A phenylalanine on one helix of the target, a response regulator from Gammaproteobacteria, stood out from a site otherwise rich in arginine. The binder was a 78-residue minibinder. All structures and outcomes described here reflect how a predictive model saw the interface, and none was measured in a laboratory.

Target sequence: MSKLLFIDDDAFILRAYQRMLRGTAYQGFYLQQPEQLWQQAYLDSVQIALVDQQMPRISGTELLLQLQHDYPAIQRVLISGDLQLALSQQATVLTLHASLTKPCSKVALLDCLQRLSGGLIANT

Starting binder sequence: MEGLSDEEKKALIKEYLKMLEAAIKELAALIKDNPGGPKYDMYKEDYADAKELYKAFKDGNFKYLEVLVEFVESFMNN

Predicted starting complex, target first:
């Protein structure tokens, strides 16, 4: 069972992701306060992190860079309402496994997850 | 909703808000009729989300259009 982490300061959006995953084989964790990430026990089991770009006090690309450094095995997905702007502003050393344009549909989300899970399966 | 005109988006919002309103009424009945049931907490969460979503659109906040569509379609398929 693939374990996913959604990080977004908008609880309304996190609950939408939760509804999108109902009936799927994915297990979702939902974090509204990105500053609490490093205290989460589930972090050691997460396989894919999907992080919103526009959050107070830390941007998604900044948080993903920290994840790249400390948890490099977690696949990194950026979600942004203006993806071209977000990508132009990211640190050049950050590599993303995928990106999604907000608003994110269920089809787009599941398609992205299937691509990333297929890559994991192909490497095992 | 890409590619839709403003008029098409307004019509879509109107249609889905009617369905959301019906979903709110149905969720209220499910909560009342199933206290302590296995889906009780799910019904309460969905009810709260649906009311908050409805209020956002009534207040003119349209950034949640995809959430509105997802909620209604998820509810209709469950």
């Amino acid at each position: 069972m693939s374990k996913l982490l959604f990080i977004d300061d908008d609880a309304f959006i996190l609950r939408a992701y939760q509804r999108m995953l109902r009936g799927t084989a994915y297990q979702g964790f939902y974090l509204q306060q990105p500053e609490q990430l490093w205290q989460q026990a589930y972090l050691d089991s997460v396989q894919i992190a999907l992080v919103d770009q526009q959050m107070p006090r830390i941007s998604g690309t900044e948080l993903l860079l920290q994840l790249q450094h400390d948890y490099p095995a977690i696949q990194r997905v950026l979600i942004s309402g203006d993806l071209q702007l977000a990508l132009s502003q990211q640190a050049t050393v950050l590599t993303l496994h995928a990106s999604l344009t907000k608003p994110c549909s269920k089809v787009a989300l599941l398609d992205c997850l299937q691509r990333l899970s297929g890559g994991l399966i192909a490497n095992t | 909703m890409e590619g839709l005109s403003d008029e098409e988006k307004k019509a879509l919002i109107k249609e889905y808000l009617k369905m959301l309103e019906a979903a709110i009424k149905e969720l209220a009945a499910l909560i009342k009729d199933n206290p302590g049931g296995p889906k009780y907490d799910m019904y309460k969460e969905d009810y709260a989300d649906a009311k908050e979503l409805y209020k956002a659109f009534k207040d003119g906040n349209f950034k949640y259009l995809e959430v509105l569509v997802e909620f209604v379609e998820s509810f209709m398929n469950n």

At the start, that phenylalanine, target F12, lay against binder E52, L53 and Y64. The binder's second helix formed salt bridges to the target's arginines: D46 to R22, D49 to R15 and R19, and E52 to R15. In the following loop, binder K63 and Y64 engaged target D10. On the third helix, binder E66 rested on target P103, E70 reached R19 and M20, and F71 touched R19. Each round mutated the incumbent, the best design up to that point, and was compared with it.

Round 1 combined E70R and S74T on the third helix and came out behind in the prediction. Binder E70 had paired with target R19 and leaned on M20, whereas arginine only grazed S105. Position 74 made no lasting contact in either form. Reversing a charge beside R19 was a plausible cause, although the mutations were not separated.

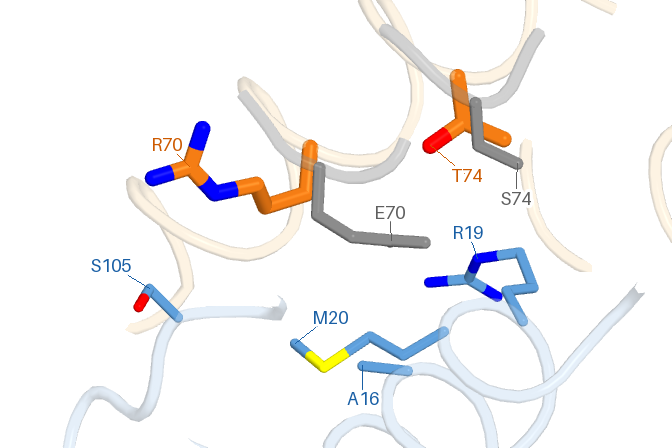
E70R and S74T near target A16, R19, M20 and S105, with old side chains in gray, new ones in orange and target residues in blue. Here and below, any dashes link polar atoms that lie close in one sampled model; only those that persist from model to model count as bonds in the text.

In round 2, F75Y left the ranking about the same. Neither ring engaged the target from this third-helix position. Elsewhere, binder E45 replaced E52 as a partner of target R15, and binder L53 came away from F12, at no evident net cost.

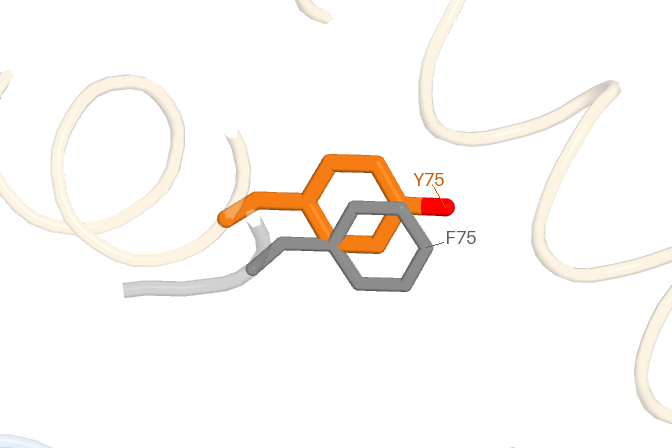
F75Y, with no target residue close enough to be drawn.

Round 3 introduced D49F in the second helix, which made the design more likely to bind, by the model. The aspartate's salt bridges to target R15 and R19 gave way to a ring lying against F12, R15 and A16, while binder D46 picked up R19. The ring probably covered nonpolar surface, including the arginine's aliphatic stem, that aspartate could not. This design became the incumbent.

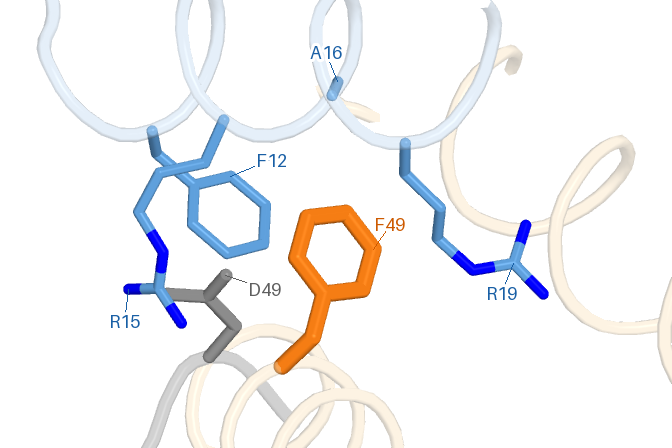
D49F with target F12, R15, A16 and R19.

The round 4 pair, E45L and D46E, ranked far worse. Binder E45 had by then formed a salt bridge with target R22, and leucine found no partner. The longer E46 still paired with R19 and R22, but binder M42 lost its contact with R22. A looser hold on that arginine may have explained the drop, though either mutation could have contributed.

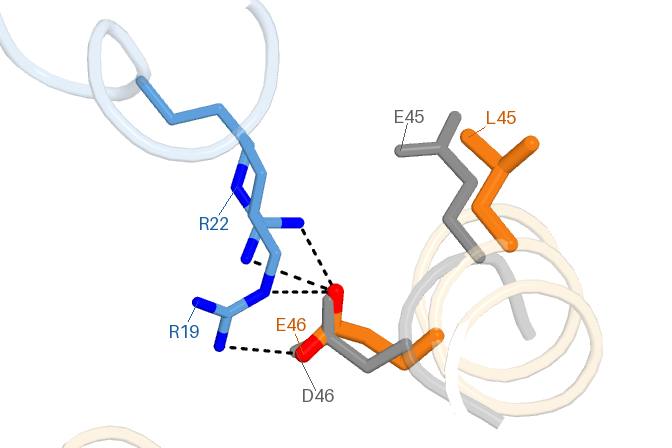
E45L and D46E with target R19 and R22.

E70M, in round 5, was disfavored by the calculation. The glutamate had touched target M20 and K106, while methionine settled among A16, Y17, M20 and P103, and the binder moved on the target. Binder D46, E66 and V67 gained contact with target R19, K102 and I13, respectively, and binder Y64 left I13. These largely nonpolar additions did not explain the decline, but losing an acid near basic residues might have.

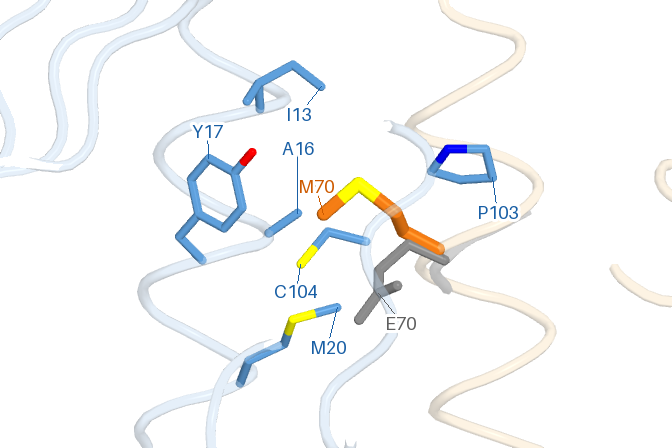
E70M with target I13, A16, Y17, M20, P103 and C104, the old binder laid onto the new pose.

Round 6 tested E2A, and the prediction was essentially unchanged. Neither glutamate nor alanine at this N-terminal position held a contact with the target.

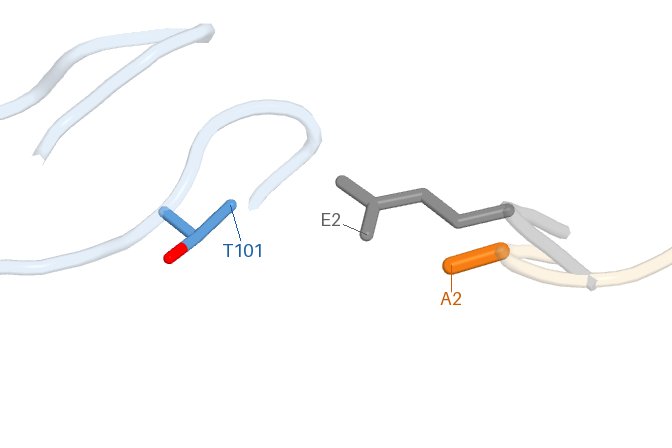
E2A with target T101.

In round 7, F75Y, now alongside F49, ranked level with the incumbent. Both rings again stayed clear of the target.

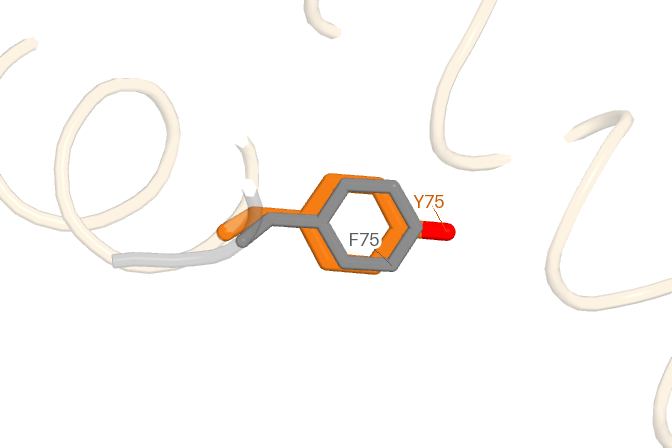
F75Y, with no target residue within drawing range.

Round 8 joined E70M with N78D, and the result was expected to be a stronger binder. Methionine nestled among target I13, A16, Y17, M20 and P103, and the C-terminal aspartate formed a salt bridge with R19 where asparagine had made no contact. The binder repositioned, bringing its M1 to target P103 and its E2 close to the like-charged D82. Binder L53 left F12, and K63 and Y64 lost their polar bonds to D10. Since E70M alone had fallen behind, N78D made the difference in this background, perhaps by restoring an acid to the basic surface. N78D was not tested alone, and both mutations were carried forward.

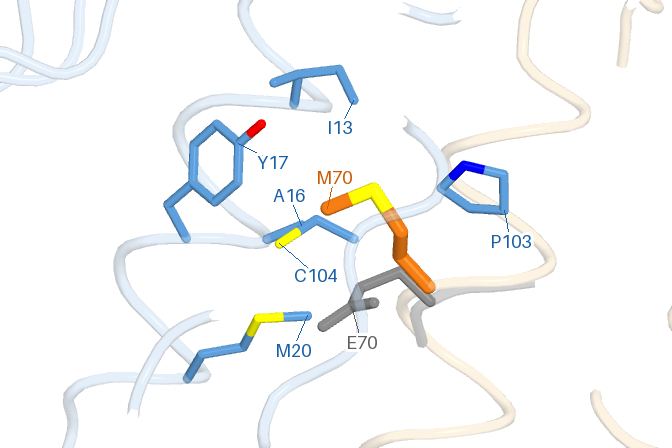
E70M with target I13, A16, Y17, M20, P103 and C104, the old binder superposed on the new pose.

With Y64H, in the loop before the third helix, round 9 came out ahead in the prediction. Tyrosine had rested against target D10 and F12, no longer hydrogen bonding to D10. Histidine made that bond and kept F12, and binder L53 returned to F12. The smaller ring seemed to fit the new orientation better, and H64 entered the incumbent.

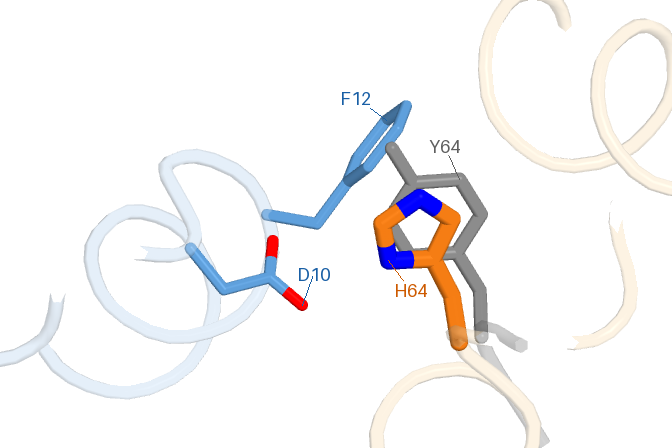
Y64H with target D10 and F12.

F49L made little difference to the ranking in round 10. Leucine lost target A16 but kept F12 and R15, suggesting that a sizeable nonpolar side chain sufficed without being aromatic. The incumbent retained F49.

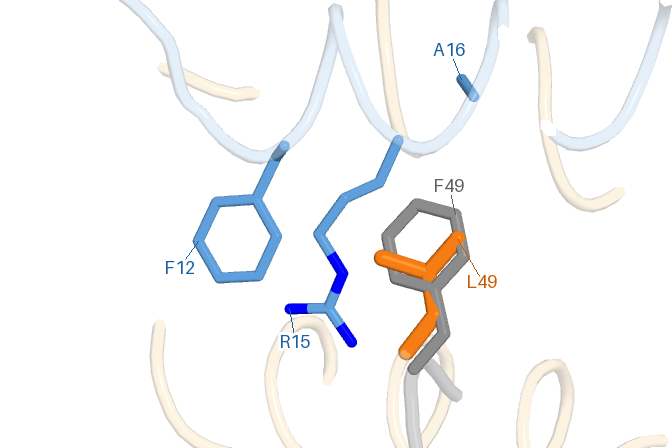
F49L with target F12, R15 and A16.

Round 11 made the reversion F49D, which was less likely to bind, by the model. Aspartate regained salt bridges to target R15 and R19 but gave up F12 and A16. Binder E45 and E52 lost their salt bridges and H64 its hydrogen bond, while V67, F71 and S74 found contacts with target D10, F12 and A16, respectively. Together, the variants at position 49 implied that nonpolar coverage was worth more there than charge pairing.

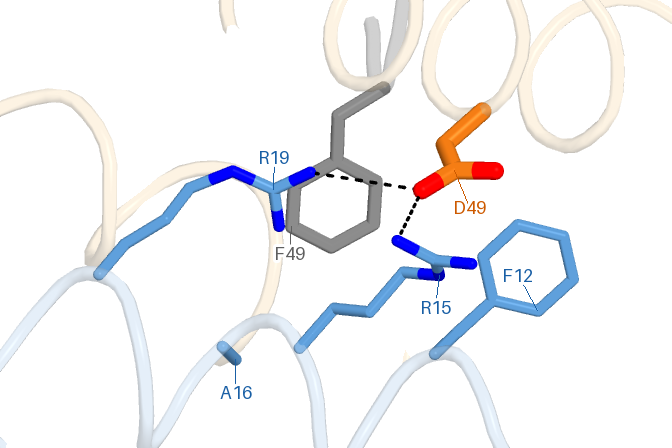
F49D with target F12, R15, A16 and R19.

In round 12, M70R with D78S was expected to be a much weaker binder. Arginine abandoned the methionine's contacts with target I13, Y17, M20 and P103 and lay against S105, while serine could not maintain the salt bridge to R19. Binder M1, E2 and D46 also lost contacts, and gains by K63 and H64 around target D10 did not compensate. The pair removed both a nonpolar anchor and a complementary charge, so the loss could not be assigned to either.

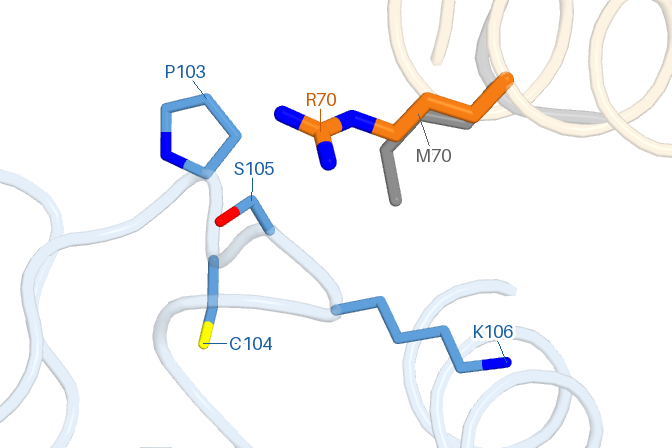
M70R with target P103, C104, S105 and K106, the old binder laid onto the new pose.

A48D, in round 13, was neither favored nor disfavored by the calculation. Like alanine, the aspartate only brushed target R15 from the second helix and formed no salt bridge.

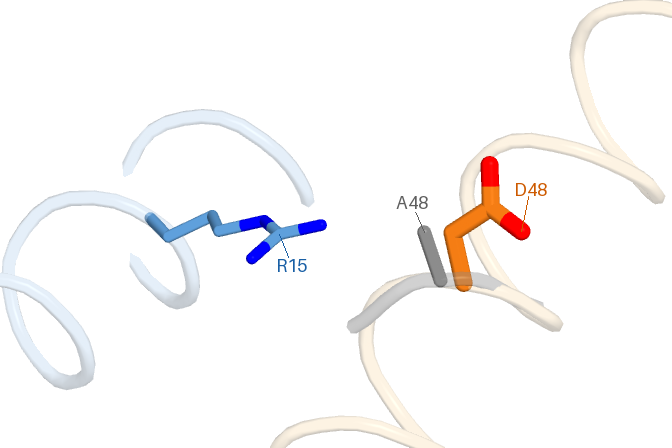
A48D with target R15.

Round 14 brought K63Q and no appreciable change in rank. The incumbent's lysine had already parted from target D10, and glutamine found no partner either.

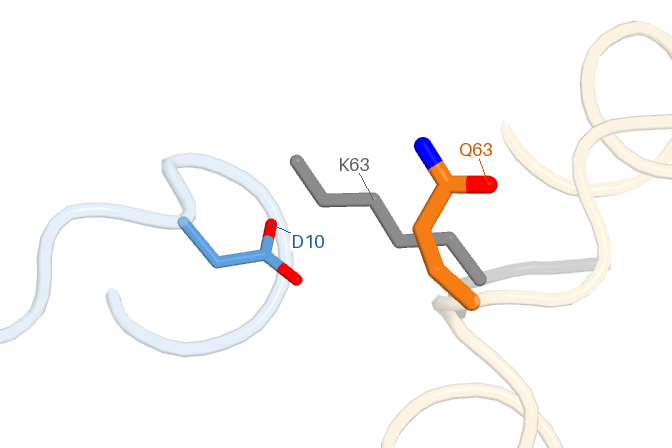
K63Q with target D10.

For E66D, in round 15, the predicted standing was about the same. The shorter acid lost the salt bridge to target K102 but still lay against K102 and P103, so the ion pair appeared dispensable.

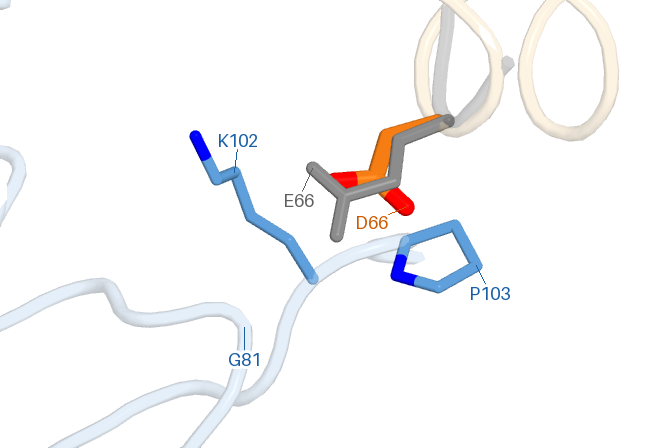
E66D with target G81, K102 and P103.

Round 16 paired E2Q with F75Y and ranked better. Glutamine kept the contact with target D82 without placing a negative charge beside it, whereas Y75 only skimmed R19, which F75 had come to rest against. Relief of repulsion was the likelier explanation, but it was not isolated: the earlier neutral mutations at these positions dated from when neither touched the target. Both mutations joined the incumbent.

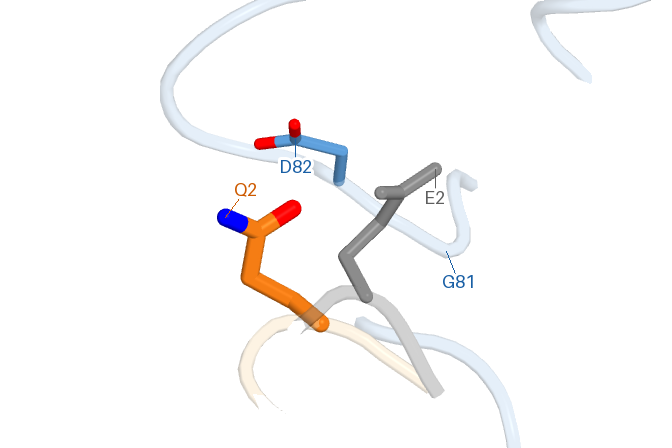
E2Q with target G81 and D82.

In round 17, E66T came out roughly even in the prediction. Threonine gave up the salt bridge to target K102, stayed against K102 and P103, and added I13. Binder A56 reached target F12 while H64 lost its hydrogen bond to D10, so gains and losses may have offset each other.

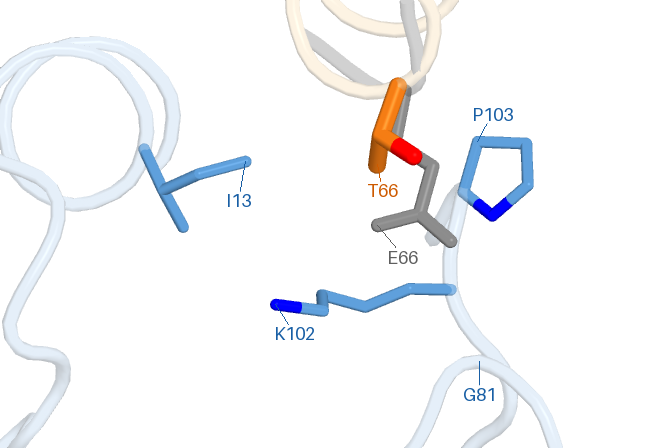
E66T with target I13, G81, K102 and P103.

A48F, in round 18, did not noticeably move the ranking. Even this large ring made only glancing contact with target R15, consistent with a position at the rim of the interface.

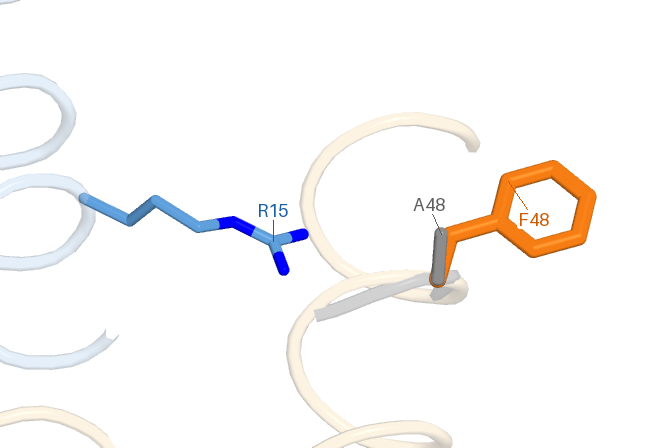
A48F with target R15.

The best design overall was that of round 16, carrying E2Q, D49F, Y64H, E70M, F75Y and N78D. It ranked far better than the starting design, and its interface was predicted with confidence.

Final binder sequence: MQGLSDEEKKALIKEYLKMLEAAIKELAALIKDNPGGPKYDMYKEDYAFAKELYKAFKDGNFKHLEVLVMFVESYMND

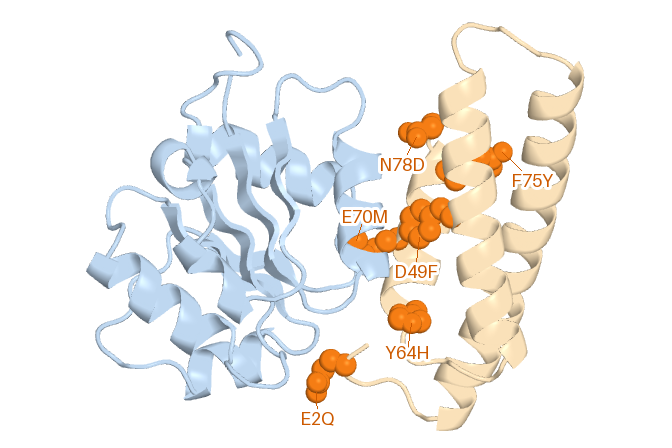
The final complex, with the target in pale blue, the binder in pale orange and side chains that differ from the start as orange spheres.

The predictions favored a nonpolar center bordered by acids. Binder position 49 needed a sizeable hydrophobic side chain, phenylalanine or leucine, against target F12 and R15, with L53 and V67 also covering F12. Methionine at binder 70 suited target I13, Y17, M20 and P103, but was favored only when accompanied by D78. Binder E45, D46, E52 and D78 answered the target's basic residues R15, R19, R22 and K106. Histidine at binder 64 was preferred to tyrosine beside target D10 and F12, and a neutral residue at binder 2 probably suited target D82. Binder positions 48, 63 and 66 tolerated the substitutions tried. The calculations argued against aspartate at binder 49 and, on the evidence of paired mutations only, against arginine at 70, removing the acid at 78, or disturbing the acids at 45 and 46.